The target was a TonB C-terminal domain-containing protein from Gammaproteobacteria, possibly just one domain of it.

Target sequence: MIFELITVASLVNFYQTENILVESCVGEPFHIVKFVKPRYPICLRGKTGIVELRAYVDHFGMYNEVKVINATPKRLFDKEARRAVKKWRFNTSEHTERCFNITIKFPIGKMEVMP

Starting nanobody (VHH), numbered sequentially along the chain: QVQLQESGGGLVQPGGSLRLSCTASESISNIVLLGWYRQISGKERELVARIDVEDGEIDYSDSVKGRFTITRDNTKNTVYLQMNSLKRGDTAVYYCNAYTNSRDLSEKIWGQGTQVTVSS

All structures and the effects of all edits were inferred from computer predictions, not measured.

In round 1, E54D+D59G was predicted to bind the target far more loosely than the starting design, which remained the parent. In CDR2, E54 had formed salt bridges with target R82 and K86, and D59 had rested against target M62. The variant could not be placed reliably. Aspartate may have been too short to reach the basic residues, or glycine may have removed useful support; the edits were not tested apart.

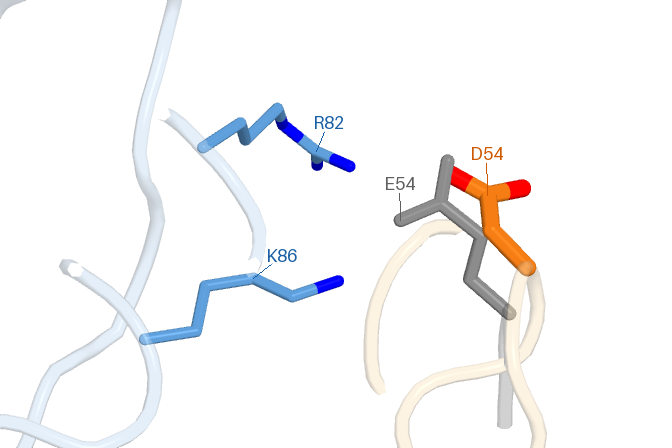
E54D beside target R82 and K86, with the old side chain in gray, the new one in orange and target residues in blue. Each close-up shows one of several predicted models, with close polar atoms joined by dashes; the discussion ignores those that don't recur across predictions.

Round 2 checked N101S in silico, and it looked like an upgrade. This CDR3 position hydrogen-bonded to target E65 both before and after. Around it, binder S106 gained a hydrogen bond to E65, binder K108 switched its salt bridge from target D58 to E97, and framework Y37 left target F60. The smaller serine may have let the loop settle closer to E65. N101S was carried forward.

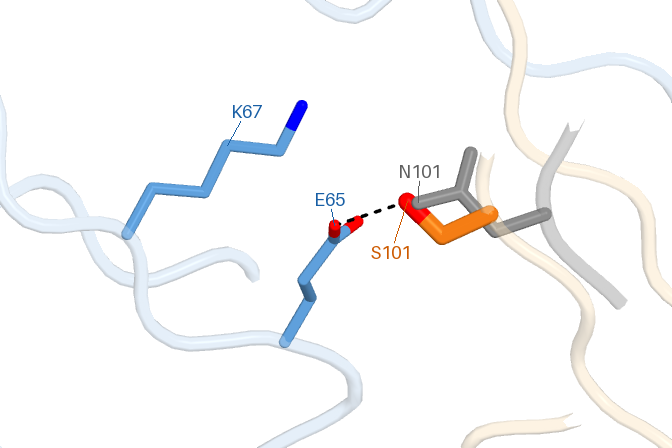
N101S with target E65 and K67.

Carrying D55S in round 3, the binder was expected to interact much more weakly than the parent. D55 in CDR2 had made a salt bridge with target K86, and with serine no dependable pose emerged. A small neutral side chain probably offered nothing to replace that charge pairing.

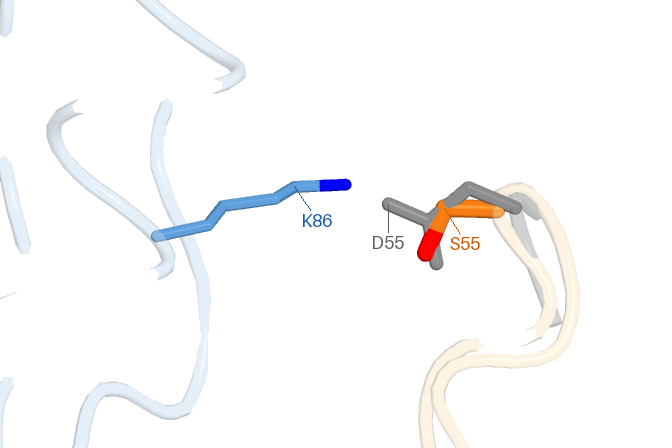
D55S laid onto the parent's pose, with target K86.

In round 4, the modelled interaction of Y99H+S106T lost strength against the parent. In CDR3, Y99 had lain against target I20, N64 and E65 and hydrogen-bonded to E65, whereas H99 touched and hydrogen-bonded to N64 alone. S106 had bonded to target I20 backbone to backbone, and also to E65, while T106 only grazed N64 and E65. The pose shifted, and binder Q3, R50 and L105 lost their packing against target Y15, Y63 and N19, respectively. Either edit could have caused this thinning of the interface.

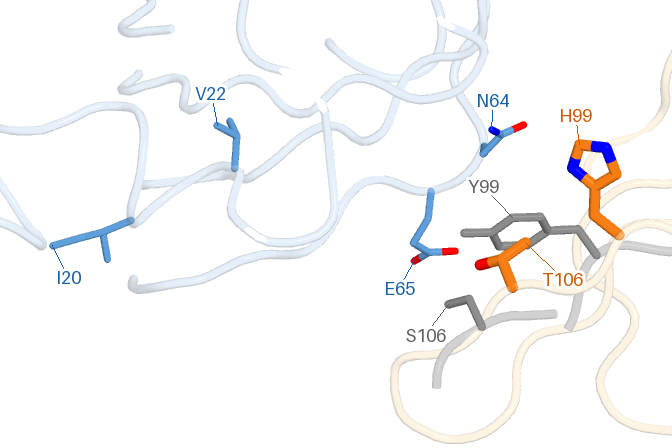
Y99H+S106T with target I20, V22, N64 and E65.

Round 5's L33Y was likely a far poorer binder than the parent. L33 in CDR1 had nestled against target Y63 and N64, and the tyrosine variant had no trustworthy placement. The larger, stiffer ring may not have fitted a space that leucine filled well.

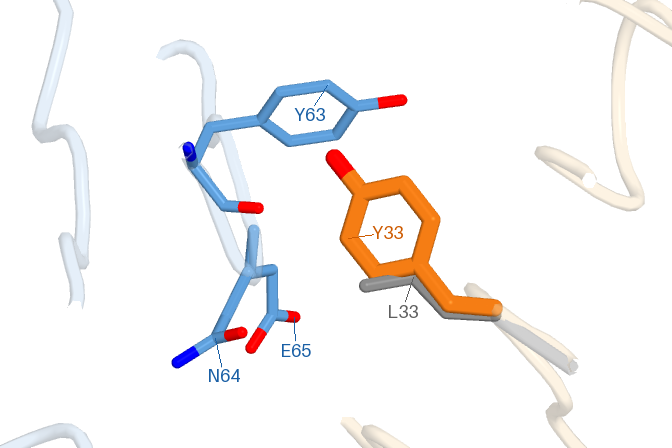
L33Y laid onto the parent's pose, with target Y63, N64 and E65.

In round 6, S101A+E107W sharply weakened predicted affinity. In CDR3, S101 had hydrogen-bonded to target E65 and E107 had leaned on target T17. The variant's position on the target was uncertain, so the lost hydroxyl could not be told apart from the added bulk of tryptophan as the cause.

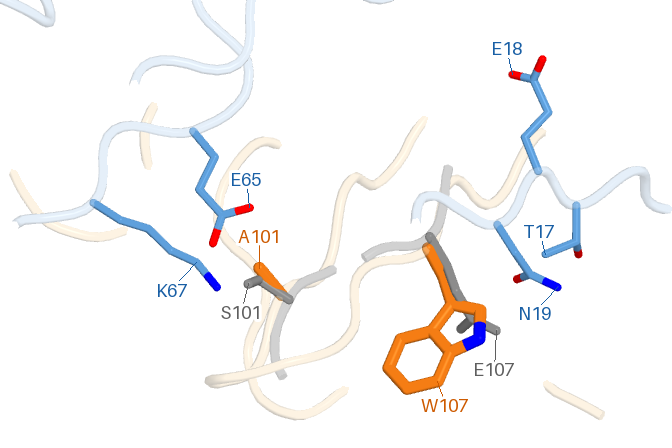
S101A+E107W laid onto the parent's pose, with target T17, E18, N19, E65 and K67.

With V32L in round 7, the binder was predicted to hold the target more tightly. V32 in CDR1 had only brushed target N64, while leucine packed against target E65, presumably thanks to its extra reach. Binder L105 also picked up target L21, and framework Q112 replaced Q3 against target Y15. V32L joined N101S in the parent.

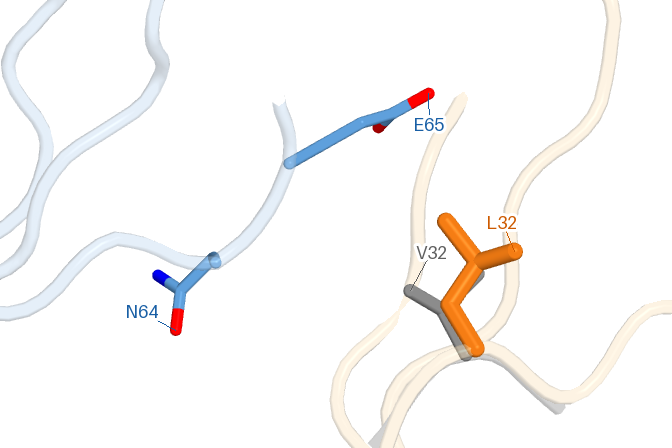
V32L with target N64 and E65.

Round 8 checked D55F in silico, and it looked like a wash. In this parent, D55 was only just in contact with target K86. Phenylalanine lay against target K79, R83 and K86 in a shifted pose. Packing along these long side chains may have made up for the lost charge, as serine could not. The edit was not kept.

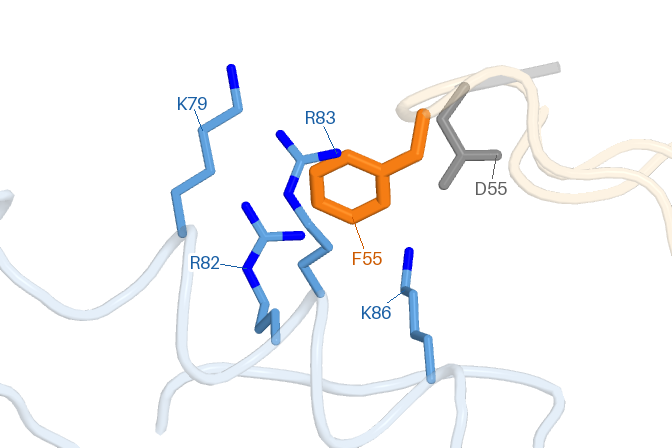
D55F with target K79, R82, R83 and K86.

Carrying Y99V+S106R in round 9, the binder formed a stronger predicted interaction than the parent. V99 kept only the tyrosine's contact with target N64. R106 gave up serine's backbone bond to target I20, but stretched across target Y56, E65 and E97, forming salt bridges with the glutamates. As the pose shifted, framework Y37 and L47 came against target F60 and M62.

There were apparent costs: binder D104 moved near the like-charged E65, binder E44 and S101 lost hydrogen bonds to target H59 and E65, and L105 left target L21. Arginine suited the acidic patch, and valine may have made room for it, but neither edit was tried alone. Both were carried forward.

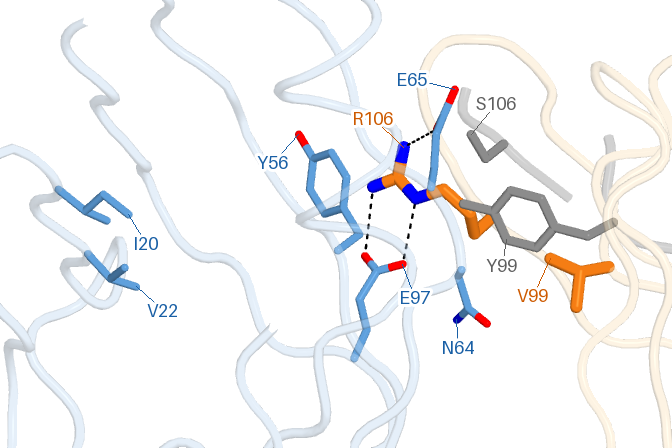
Y99V+S106R with target I20, V22, Y56, N64, E65 and E97.

In round 10, the modelled interaction of L33Y lost a great deal of strength against the new parent. L33 still sat against target Y63 and N64, and tyrosine again gave no credible pose. The changes at positions 32, 99 and 106 had apparently opened no room for the ring.

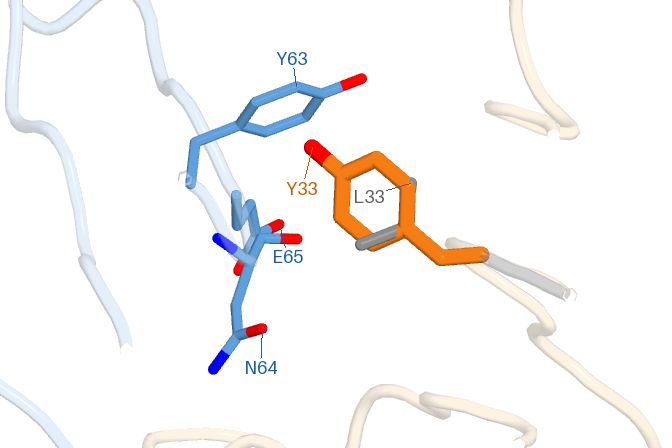
L33Y laid onto the updated parent's pose, with target Y63, N64 and E65.

Round 11's R50Y was likely a much poorer binder than the parent. R50 in CDR2 had run along target M62 and Y63 and hydrogen-bonded to the Y63 backbone. The variant could not be positioned with confidence. A rigid ring probably could not reproduce arginine's mix of flexible packing and a hydrogen-bonding tip.

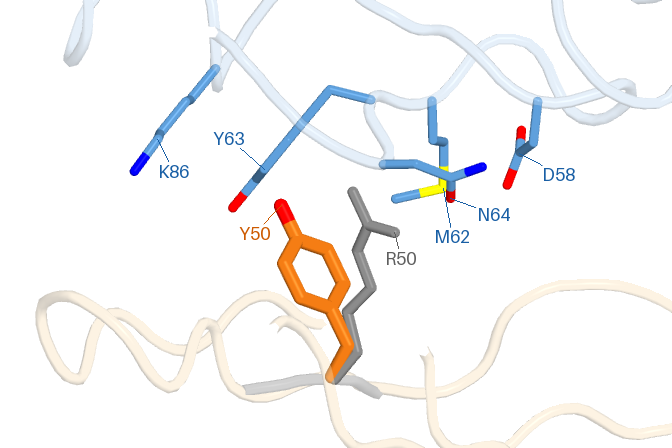
R50Y laid onto the parent's pose, with target D58, M62, Y63, N64 and K86.

In round 12, R50K+D55K greatly reduced predicted affinity, and no reliable complex was obtained. Lysine at 50 kept the charge but lacked the guanidinium group of the arginine that had bonded to the target Y63 backbone. Lysine at 55 put a positive charge where this parent had a salt bridge to target K86. Either could have been responsible.

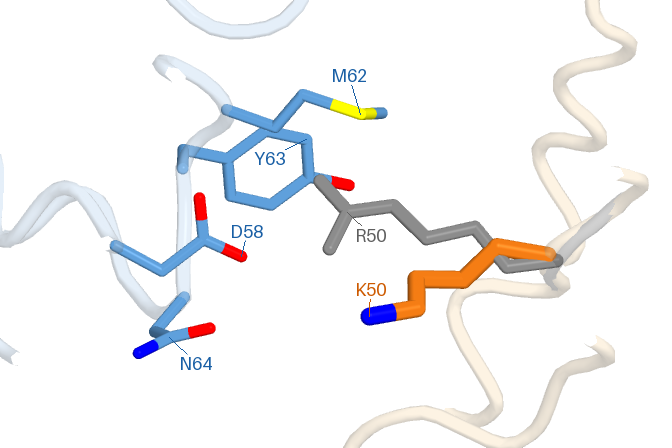
R50K laid onto the parent's pose, with target D58, M62, Y63 and N64.

With L32H in round 13, the binder was predicted to bind more loosely. L32 had packed against target E65, but histidine made no lasting contact, and binder R50 lost its packing against target Y63. Binder S101 regained its hydrogen bond to E65 and binder D104 moved away from that residue, which was evidently not enough. The flat, polar ring seemed a poorer fit than leucine.

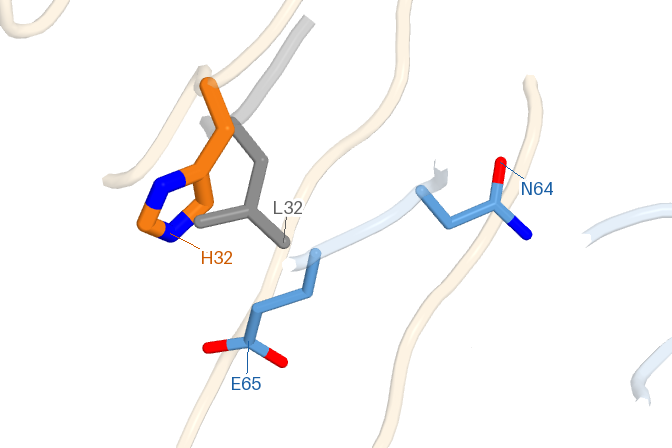
L32H with target N64 and E65.

Round 14 checked S101R in silico, and it looked like neither an upgrade nor a downgrade. S101 had only skimmed target E65, whereas arginine lay against it and formed a salt bridge, and the repulsion from binder D104 disappeared. The contacts did not explain the lack of gain, though E65 was already paired with binder R106. Serine stayed.

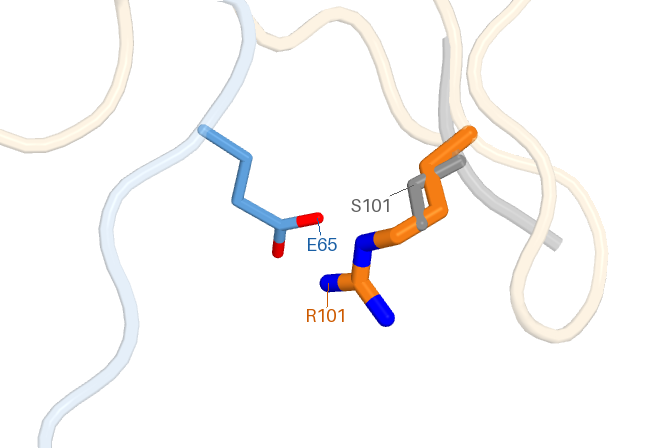
S101R with target E65.

Carrying L33S in round 15, the binder made a weaker computed interaction than the parent. Serine lost leucine's packing against target Y63 and N64, and framework Y37 came off target F60. New salt bridges from binder D52 and D55 to target R82 did not compensate. Together with the tyrosine results, this suggested that position 33 needed a medium-sized hydrophobic side chain.

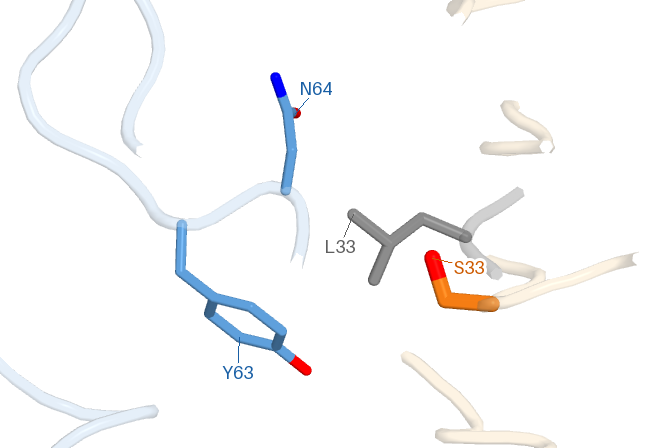
L33S with target Y63 and N64.

In round 16, the predicted interaction of S101R+R106N lost strength against the parent. R101 again formed a salt bridge with target E65. N106 touched target N64 and hydrogen-bonded to E65 and E97, but lacked arginine's salt bridges and its contact with target Y56. Binder D104 lost both its repulsion with E65 and a salt bridge to target K67. Since S101R alone had been neutral, R106N was the likely cause, and a positive charge at 101 did not stand in for one at 106.

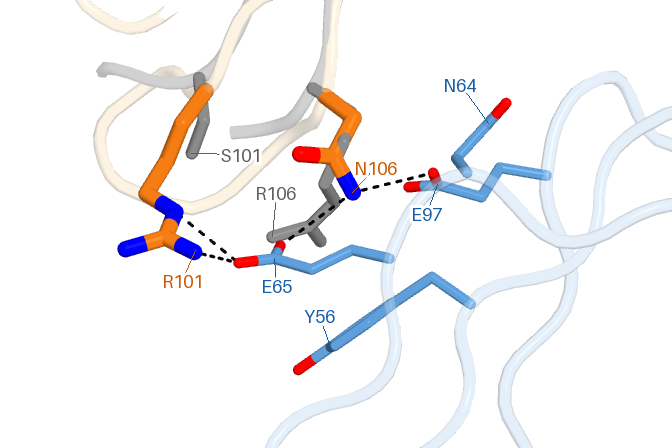
S101R+R106N with target Y56, N64, E65 and E97.

Round 17's S101T was likely on par with the parent and was not kept. Like serine, threonine made only glancing contact with target E65. The position seemed to contribute little in this pose, and so tolerated the added methyl group.

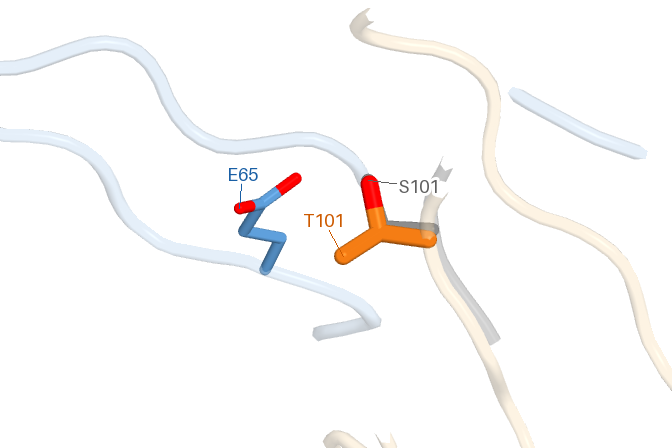
S101T with target E65.

In round 18, R106Y severely weakened predicted affinity. In a shifted pose, tyrosine lay against target V22, Y56 and N64 and hydrogen-bonded to N64 and E97, but the salt bridges to target E65 and E97 were gone. Binder D104 also moved away from E65, without rescuing the design. As with asparagine, neutral contacts appeared unable to replace the charge.

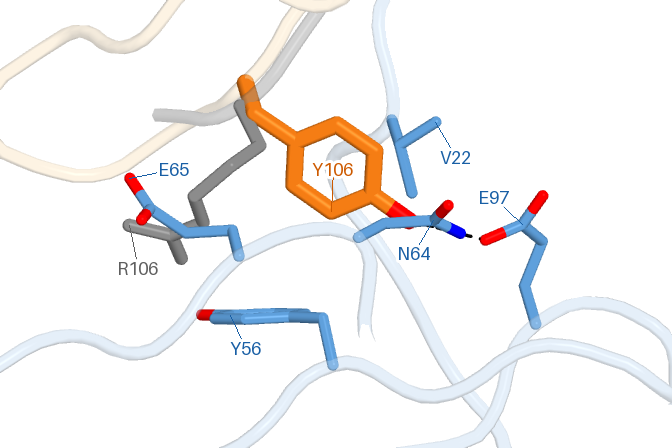
R106Y with the parent laid onto the new pose, showing target V22, Y56, N64, E65 and E97.

With L32S in round 19, the binder was predicted to grip the target more loosely. Serine lost leucine's packing against target E65 and scarcely reached N64. The pose shifted, taking binder V99 off N64 and binder D104 away from E65. Like valine, serine was probably too short for this site.

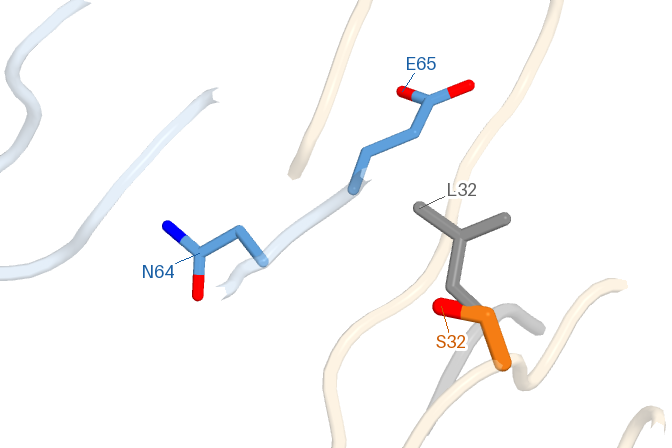
L32S with target N64 and E65.

The best design overall came from round 9 and carried V32L+Y99V+N101S+S106R. It was predicted to bind far better than the starting design, with a confidently modelled interface.

Final sequence: QVQLQESGGGLVQPGGSLRLSCTASESISNILLLGWYRQISGKERELVARIDVEDGEIDYSDSVKGRFTITRDNTKNTVYLQMNSLKRGDTAVYYCNAVTSSRDLREKIWGQGTQVTVSS

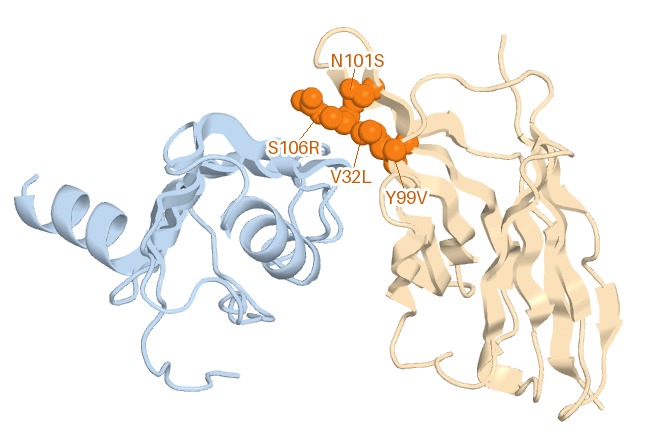
The final complex, with the target in pale blue, the binder in pale orange and the side chains that differ from the start as orange spheres.

Against this target, the predictions favored close packing along target M62 to E65, flanked by complementary charges. In the middle, they preferred leucine at binder positions 32 and 33, against target E65 and Y63/N64, and arginine at 50 to bond to the Y63 backbone. Binder V99 touched N64, and framework Y37, R45 and L47 covered target F60 and M62.

On one flank, the target's acidic E65 and E97 favored a long, positive side chain at binder 106, while binder D104 and K108 paired with target K67 and D58. On the other, the target's helical R82 and K86 were met by acidic binder residues at 52, 54 and 55, and binder D59 paired with target R89. There was some freedom at 55, where phenylalanine matched aspartate in an earlier parent, and at 101, where serine, threonine and arginine were equivalent once R106 was present.

The predictions argued against serine or histidine at 32, serine or tyrosine at 33, tyrosine at 50, serine at 55, and asparagine or tyrosine at 106. E54D+D59G, Y99H+S106T, S101A+E107W and R50K+D55K were disfavored as pairs, with no verdict on their individual edits.